# A nanobody interface with an Ounavirinae lysin

The target is a lysin, or possibly one domain of it, from an unclassified phage of the Ounavirinae.

Target sequence: MAFFVYISYMFSTRGIEMFLEAMLKTAFAVSLLVSSHNAESPITKLTTKTLPESCPTLTVNQIKTLNMSYRYGEENLGKGWGKVMVGIAHRESQLGVKLINNKTKDYGVFQNHLKTVVKRNNIKFPAKAKKRLINDFHYSADESRKEIEFWKKVHGEKNIKKILASYNAGYNYNGTKGKTYSKDVLNSMKLMQACYGGLMM

Starting nanobody (VHH): QVQLVESGGGLVQAGGSLRLSCAASGFTSDPIWMAWYRQAPGKEREWVAAINVVDGKTKYADSVKGRFTISRDNAKNTVYLQMNSLKPEDTAVYYCYVYTESHYWGQGTQVTVSA

Structure prediction before any mutation:
Amino acid sequence: MAFFVYISYMFSTRGIEMFLEAMLKTAFAVSLLVSSHNAESPITKLTTKTLPESCPTLTVNQIKTLNMSYRYGEENLGKGWGKVMVGIAHRESQLGVKLINNKTKDYGVFQNHLKTVVKRNNIKFPAKAKKRLINDFHYSADESRKEIEFWKKVHGEKNIKKILASYNAGYNYNGTKGKTYSKDVLNSMKLMQACYGGLMM
Amino acid sequence: QVQLVESGGGLVQAGGSLRLSCAASGFTSDPIWMAWYRQAPGKEREWVAAINVVDGKTKYADSVKGRFTISRDNAKNTVYLQMNSLKPEDTAVYYCYVYTESHYWGQGTQVTVSA
């Protein structure tokens, strides 16, 4: 009598506890699966509406600047230069976010040095040139192209690392500043290609 | 409300084919650019194929050129990814992406390619 009551009680109580535990484990597992279906893999610790952390989320204006920089480079500097121009624009201005550097006197999407632009073009009114560099993508890109074409003549067309180093540091291209700039631009180019290569058309 | 609904994922043997669909609705501006991205376990999300809605130009990642085709049905506002000659390396969650006035992402559809 007592033995059957004890076993019946143990089985009944343990059956309820096992059922509740299984339901909790099932509900927990379903919750985890639902979370992974609504988010990037893996679950919950990543932002659900952005690229991975290594890829910056670009604004509408940055995407436009990326596309314009790519097309400009391919059309005006030759095959493969579209990616390089995107790299320069990203490194210099964050694809058009930082257009003004009054400390260094660099302006526009490609951060053209105003004194160099004025001298190269025999400009009488530097304030007008500054305003154009800031407000006119193609004016900044044209001045960047002129700079790149000059350094192509100095270093040879295939020496991209030295061309980019000189874009920043002029004849000091072998210095740390010029080499670091060249590496930064190439890294920006690779990042933009990995994250946004589909826009480069 | 903007909605992107992916479908067509699943399990397939290597060498097989799948067709992904992304139905897009609720935009206040016409799409300019549509794309597919993918994310394999433990890897960063990468672009796979893109289409410029305005001029119809397409672009593909090197890893999928010649095997994948992106296309669009303007009447249904739907973008497709035809995936042929699938490899185990194509195993990932595939995300629809649409650019209009902002960036819009789908919730993803799983593609699993068994050896």

The site combines loop and helix residues between target K49 and R71 with the C-terminal segment, Q193 to M201. Numbering is sequential along each chain and follows no antibody scheme. Structures and outcomes are computed rather than measured, with each effect inferred from the quality of a predicted interface.

## Position 33 and the surrounding loops

The first trial combines W33→F in CDR1 of the binder with Y99→Q in CDR3. Initially, W33 rests against target L199, and Y99 against target V60 and I63. When introduced into this binder, the pair is predicted to improve binding, and the variant becomes the parent sequence, the best design so far and the basis for further substitutions.

The pose shifts, with F33 reaching target N67 and M201 as well as L199, while Q99 keeps only I63. The smaller ring may fit better between the helix and the C-terminal tail, although either substitution could account for the gain.

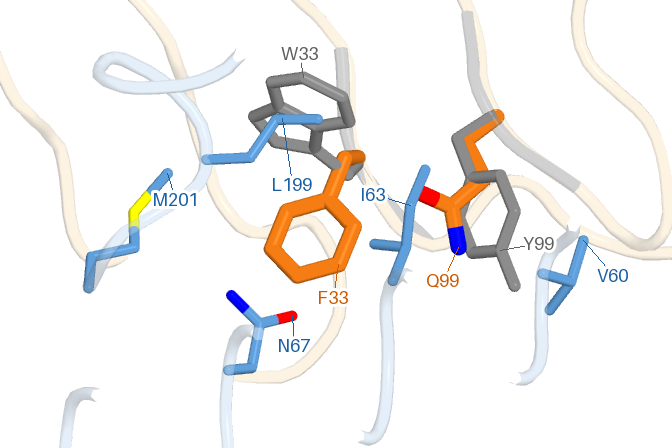
W33→F and Y99→Q are shown near target V60, I63, N67, L199 and M201, with old side chains gray, new ones orange and target residues blue. Each close-up shows one of several predicted models, with close polar atoms joined by dashes; a bond that most other predictions lack is treated as absent in the text.

The second trial makes F33→N and K59→M, replacing that ring and a CDR2 lysine that hydrogen-bonds to the backbone of target G197 and M200. The change seems to hurt predicted binding badly and is discarded. No reliable pose emerges, but asparagine offers little nonpolar surface, and methionine cannot donate the hydrogen bonds of a lysine side chain.

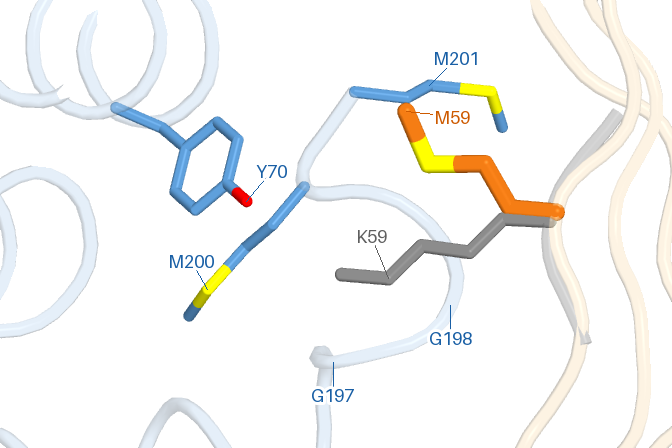
K59→M is overlaid on the parent pose near target G197, G198 and M200.

The third trial pairs F33→L with E101→D. Binder F33 lies against target N67, L199 and M201, whereas E101 in CDR3 only grazes target V60. With these substitutions in place, the modelled binder falls far short of the parent sequence. Its placement is uncertain; one possibility is that leucine, though hydrophobic, cannot stand in for a flat aromatic ring.

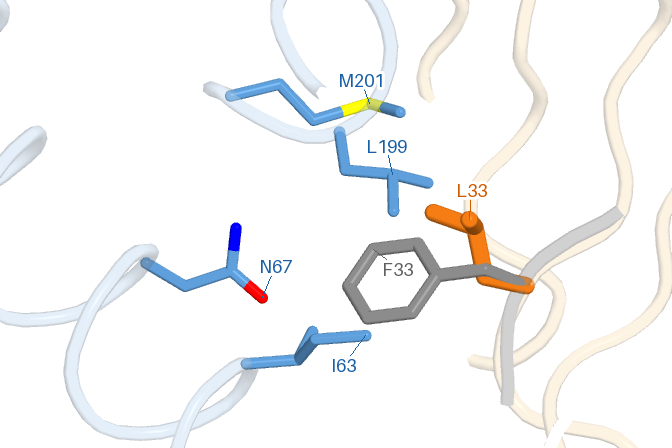
F33→L is overlaid on the parent pose among target I63, N67, L199 and M201.

The fourth trial repeats F33→L, now with T58→M at a CDR2 position that brushes target M201. This mutant is classed as strongly affinity-reducing in the prediction and has no dependable pose. A repeated loss with a different partner casts suspicion on leucine without isolating it.

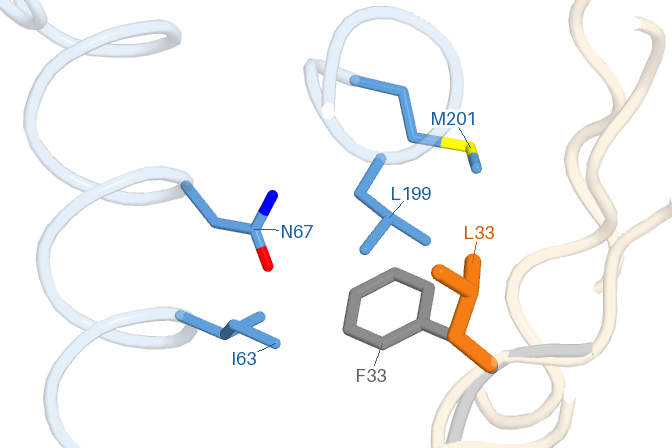
F33→L, from the variant with T58→M, is shown beside target N67, L199 and M201.

## CDR2 and CDR3 along the target's tail and loop

The fifth trial introduces K57→L and S102→Y into the binder. Both original residues are peripheral, K57 skimming target M201 and S102 skimming target V60. Predicted engagement of the target wanes sharply, and the variant cannot be placed with confidence. Such marginal contacts do not explain so large a loss.

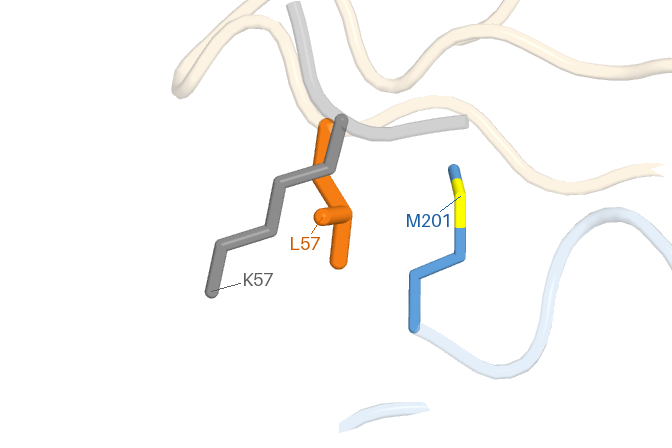
K57→L is shown beside target M201.

The sixth trial makes F33→Q and S102→N, exchanging the ring that meets target N67, L199 and M201 and the serine near target V60. These substitutions are expected to lower affinity greatly. The binding geometry is unresolved, but the result fits a preference for an aromatic residue at binder position 33, where asparagine, leucine and glutamine all accompany losses.

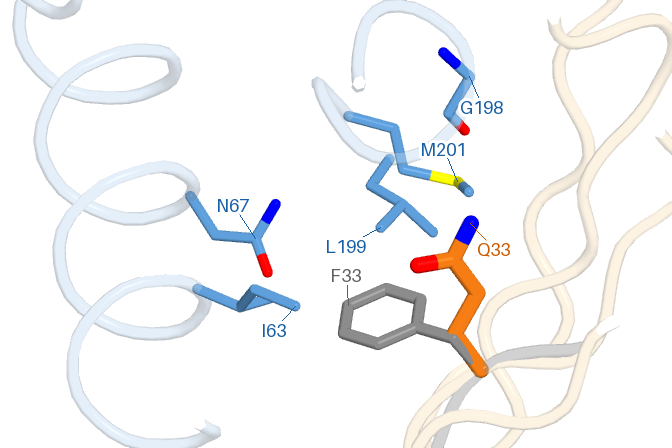
F33→Q is overlaid on the parent pose near target I63, N67, L199 and M201.

The seventh trial combines K59→R with H103→K. Binder K59 bonds to the backbone of the target's tail, while H103 in CDR3 lies against target L58 and hydrogen-bonds to its backbone. Introduced together, they are predicted to impair binding severely, leaving no trustworthy pose. Arginine preserves the charge at position 59, but backbone hydrogen bonds depend on reach and direction, which either substitution could disturb.

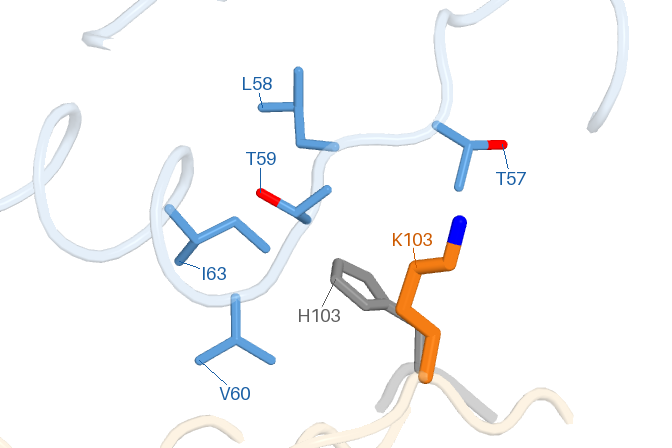
H103→K is overlaid on the parent pose near target T57, L58, T59 and V60.

The eighth trial alters neighbouring CDR2 residues through I51→L and N52→S. N52 sits against target M201, which I51 scarcely reaches. The change seems to do considerable harm to computed binding, and the new contacts cannot be assigned. Serine may be too short to meet the methionine, or the different branching of leucine may reshape the loop.

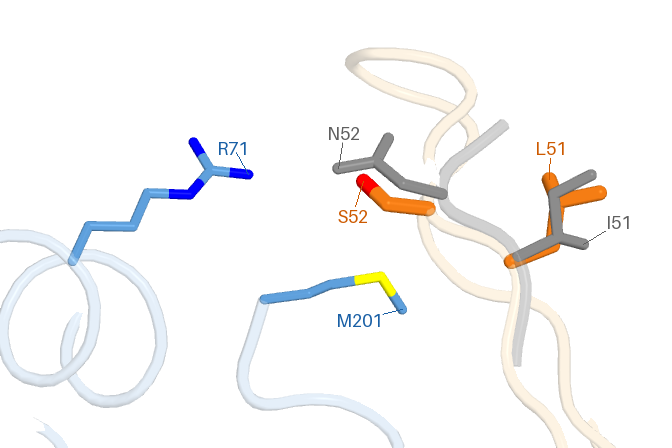
I51→L and N52→S are overlaid on the parent pose near target R71 and M201.

The ninth trial joins F33→L to H103→Y, changing the binder's ring beside target L199 and its histidine at target L58. With both in place, the binder is predicted to underperform the parent sequence by a wide margin. No clear pose is available. Leucine is again suspect, although tyrosine may also be too long to reproduce the histidine's hydrogen bond.

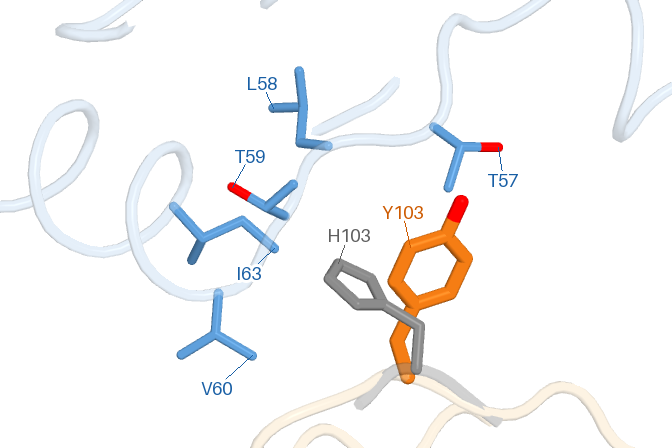
H103→Y is overlaid on the parent pose near target L58, V60 and I63.

The tenth trial makes A50→G in CDR2 and Y97→L in CDR3, where A50 contacts target G198 and Y97 contacts target L199. The prediction classes this mutant as strongly affinity-reducing and gives it no settled orientation. Both substitutions remove material next to the target's tail and could leave gaps, and glycine may also loosen the binder's backbone.

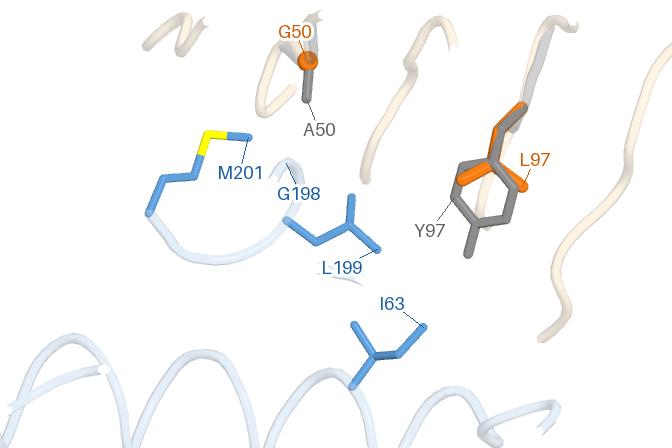
A50→G and Y97→L are overlaid on the parent pose beside target G198 and L199.

The eleventh trial combines A50→T with K59→S, at the binder's contact with target G198 and its hydrogen bonds to target G197 and M200. Modelled engagement falls steeply, and the pose is undetermined. Branched threonine may crowd the close approach to the target glycine, while serine is probably too short to replace the lysine.

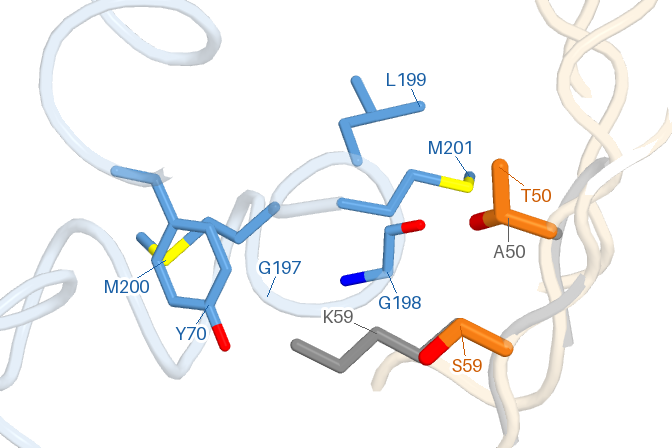
A50→T and K59→S are overlaid on the parent pose along target G197 to M201.

The twelfth trial introduces K57→S and H103→Q. Binder K57 makes only glancing contact with target M201, and H103 engages target L58 through packing and a backbone hydrogen bond. The pair is expected to raise affinity greatly, and both substitutions enter the parent sequence.

In a shifted pose, S57 settles against target M201. Q103 keeps the bond to the L58 backbone and also hydrogen-bonds to and lies against target Y196. Elsewhere, binder I32, F33 and K59 gain contacts with target K64, I63 and G198, respectively. Glutamine's flexible amide can both donate and accept hydrogen bonds, which may suit it to bridging the two segments of the site, while a small serine may allow a closer approach to the tail. The trial does not separate these contributions.

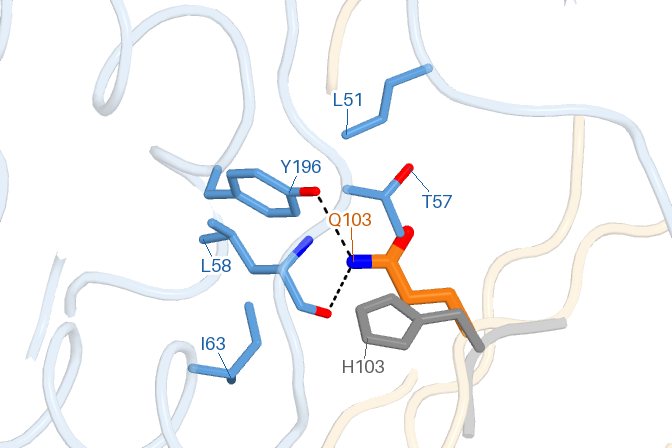
H103→Q is shown in the new pose near target L51, L58 and Y196.

## The CDR3 turn beside target V60

The thirteenth trial makes V53→S and E101→G in the new parent sequence. V53 in CDR2 has no persistent target contact, and E101 only brushes target V60. Together they are predicted to impair binding severely, with no reliable pose. Direct contacts do not explain this, though glycine could make CDR3 too flexible.

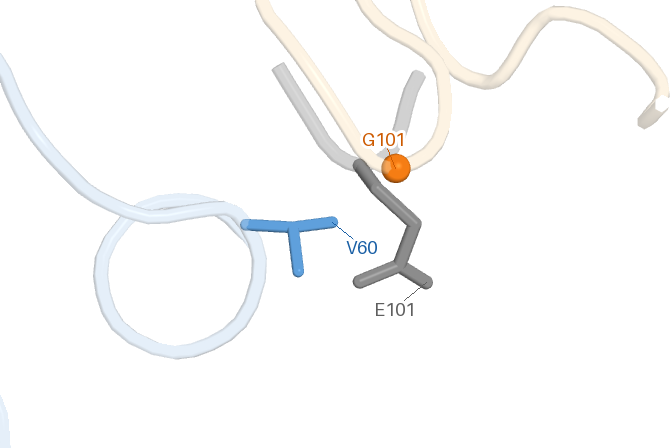
E101→G is overlaid on the parent pose beside target V60.

The fourteenth trial pairs T100→S with E101→G, both at binder residues that graze target V60. The change seems to hurt predicted binding greatly. G101 still skims V60, but S100 has no consistent contact and the pose moves. Binder I32 loses target K64, and framework Y37 loses both its contact with target L51 and its hydrogen bond to the C195 backbone. These distant losses suggest that the turn helps to position the whole binder.

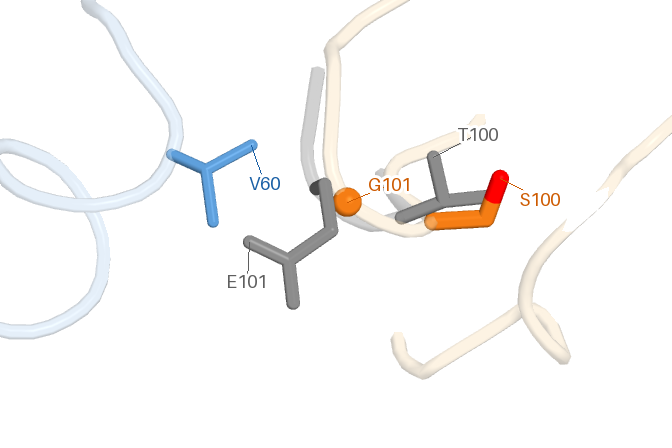
T100→S and E101→G are shown in the variant's pose beside target V60.

The fifteenth trial combines V53→S with S102→G, at binder positions that lack stable target contacts in the parent sequence. With these in place, the modelled binder appears far weaker, and the parent sequence is retained. G102 now brushes target V60, but the pose shifts, and binder I32, F33 and Y37 lose their packing against target K64, N67 and L51, respectively. Altered loop conformation is a plausible cause, arising from either substitution.

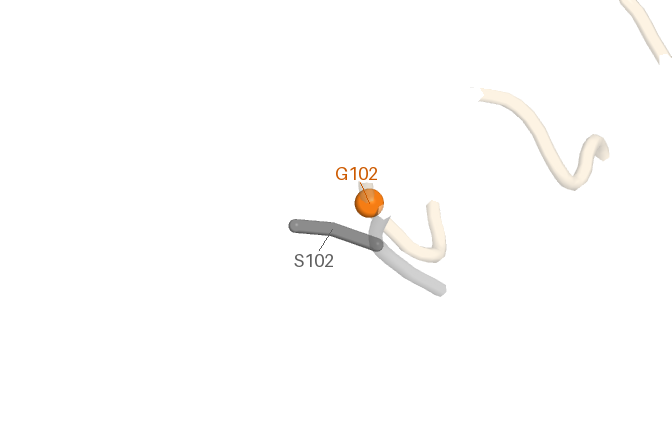
S102→G is shown with no target residue close enough to be drawn.

## The assembled interface

The best design is that of the twelfth trial, carrying W33→F, K57→S, Y99→Q and H103→Q. Its interface is modelled with confidence, and it is predicted to bind far better than the starting nanobody.

Final sequence: QVQLVESGGGLVQAGGSLRLSCAASGFTSDPIFMAWYRQAPGKEREWVAAINVVDGSTKYADSVKGRFTISRDNAKNTVYLQMNSLKPEDTAVYYCYVQTESQYWGQGTQVTVSA

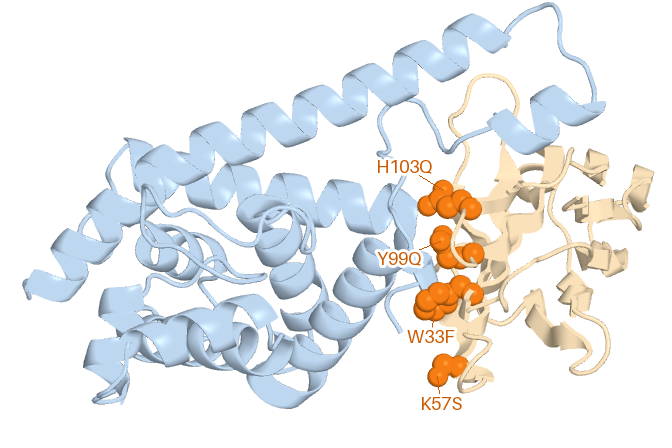
The final complex shows the target in pale blue and the binder in pale orange, with side chains that differ from the start as orange spheres.

The predictions favor a binder that holds both segments of the site at once. Phenylalanine at binder position 33 spans target I63, N67, L199 and M201, and glutamine at 103 links the target's L58 backbone to Y196. Along the tail, the favored binder has lysine at 59 for backbone hydrogen bonds, a small alanine at 50 against target G198, tyrosine at 97 against L199, and asparagine at 52 and serine at 57 beside M201. On the helix, binder Q99 meets target I63, I32 meets K64, and D55 forms a salt bridge with R71. The framework, unchanged throughout, contributes hydrogen bonds from Y37 and W47 to the backbone of target C195 and Q193, and packing from W105 against target L51.

The predictions disfavor variants that lose the aromatic ring at binder position 33, replace K59, resize A50, or place lysine or tyrosine at 103, although all of this evidence comes from paired substitutions. They also argue against glycine in the CDR3 turn, where residues that hardly touch the target may still shape the interface.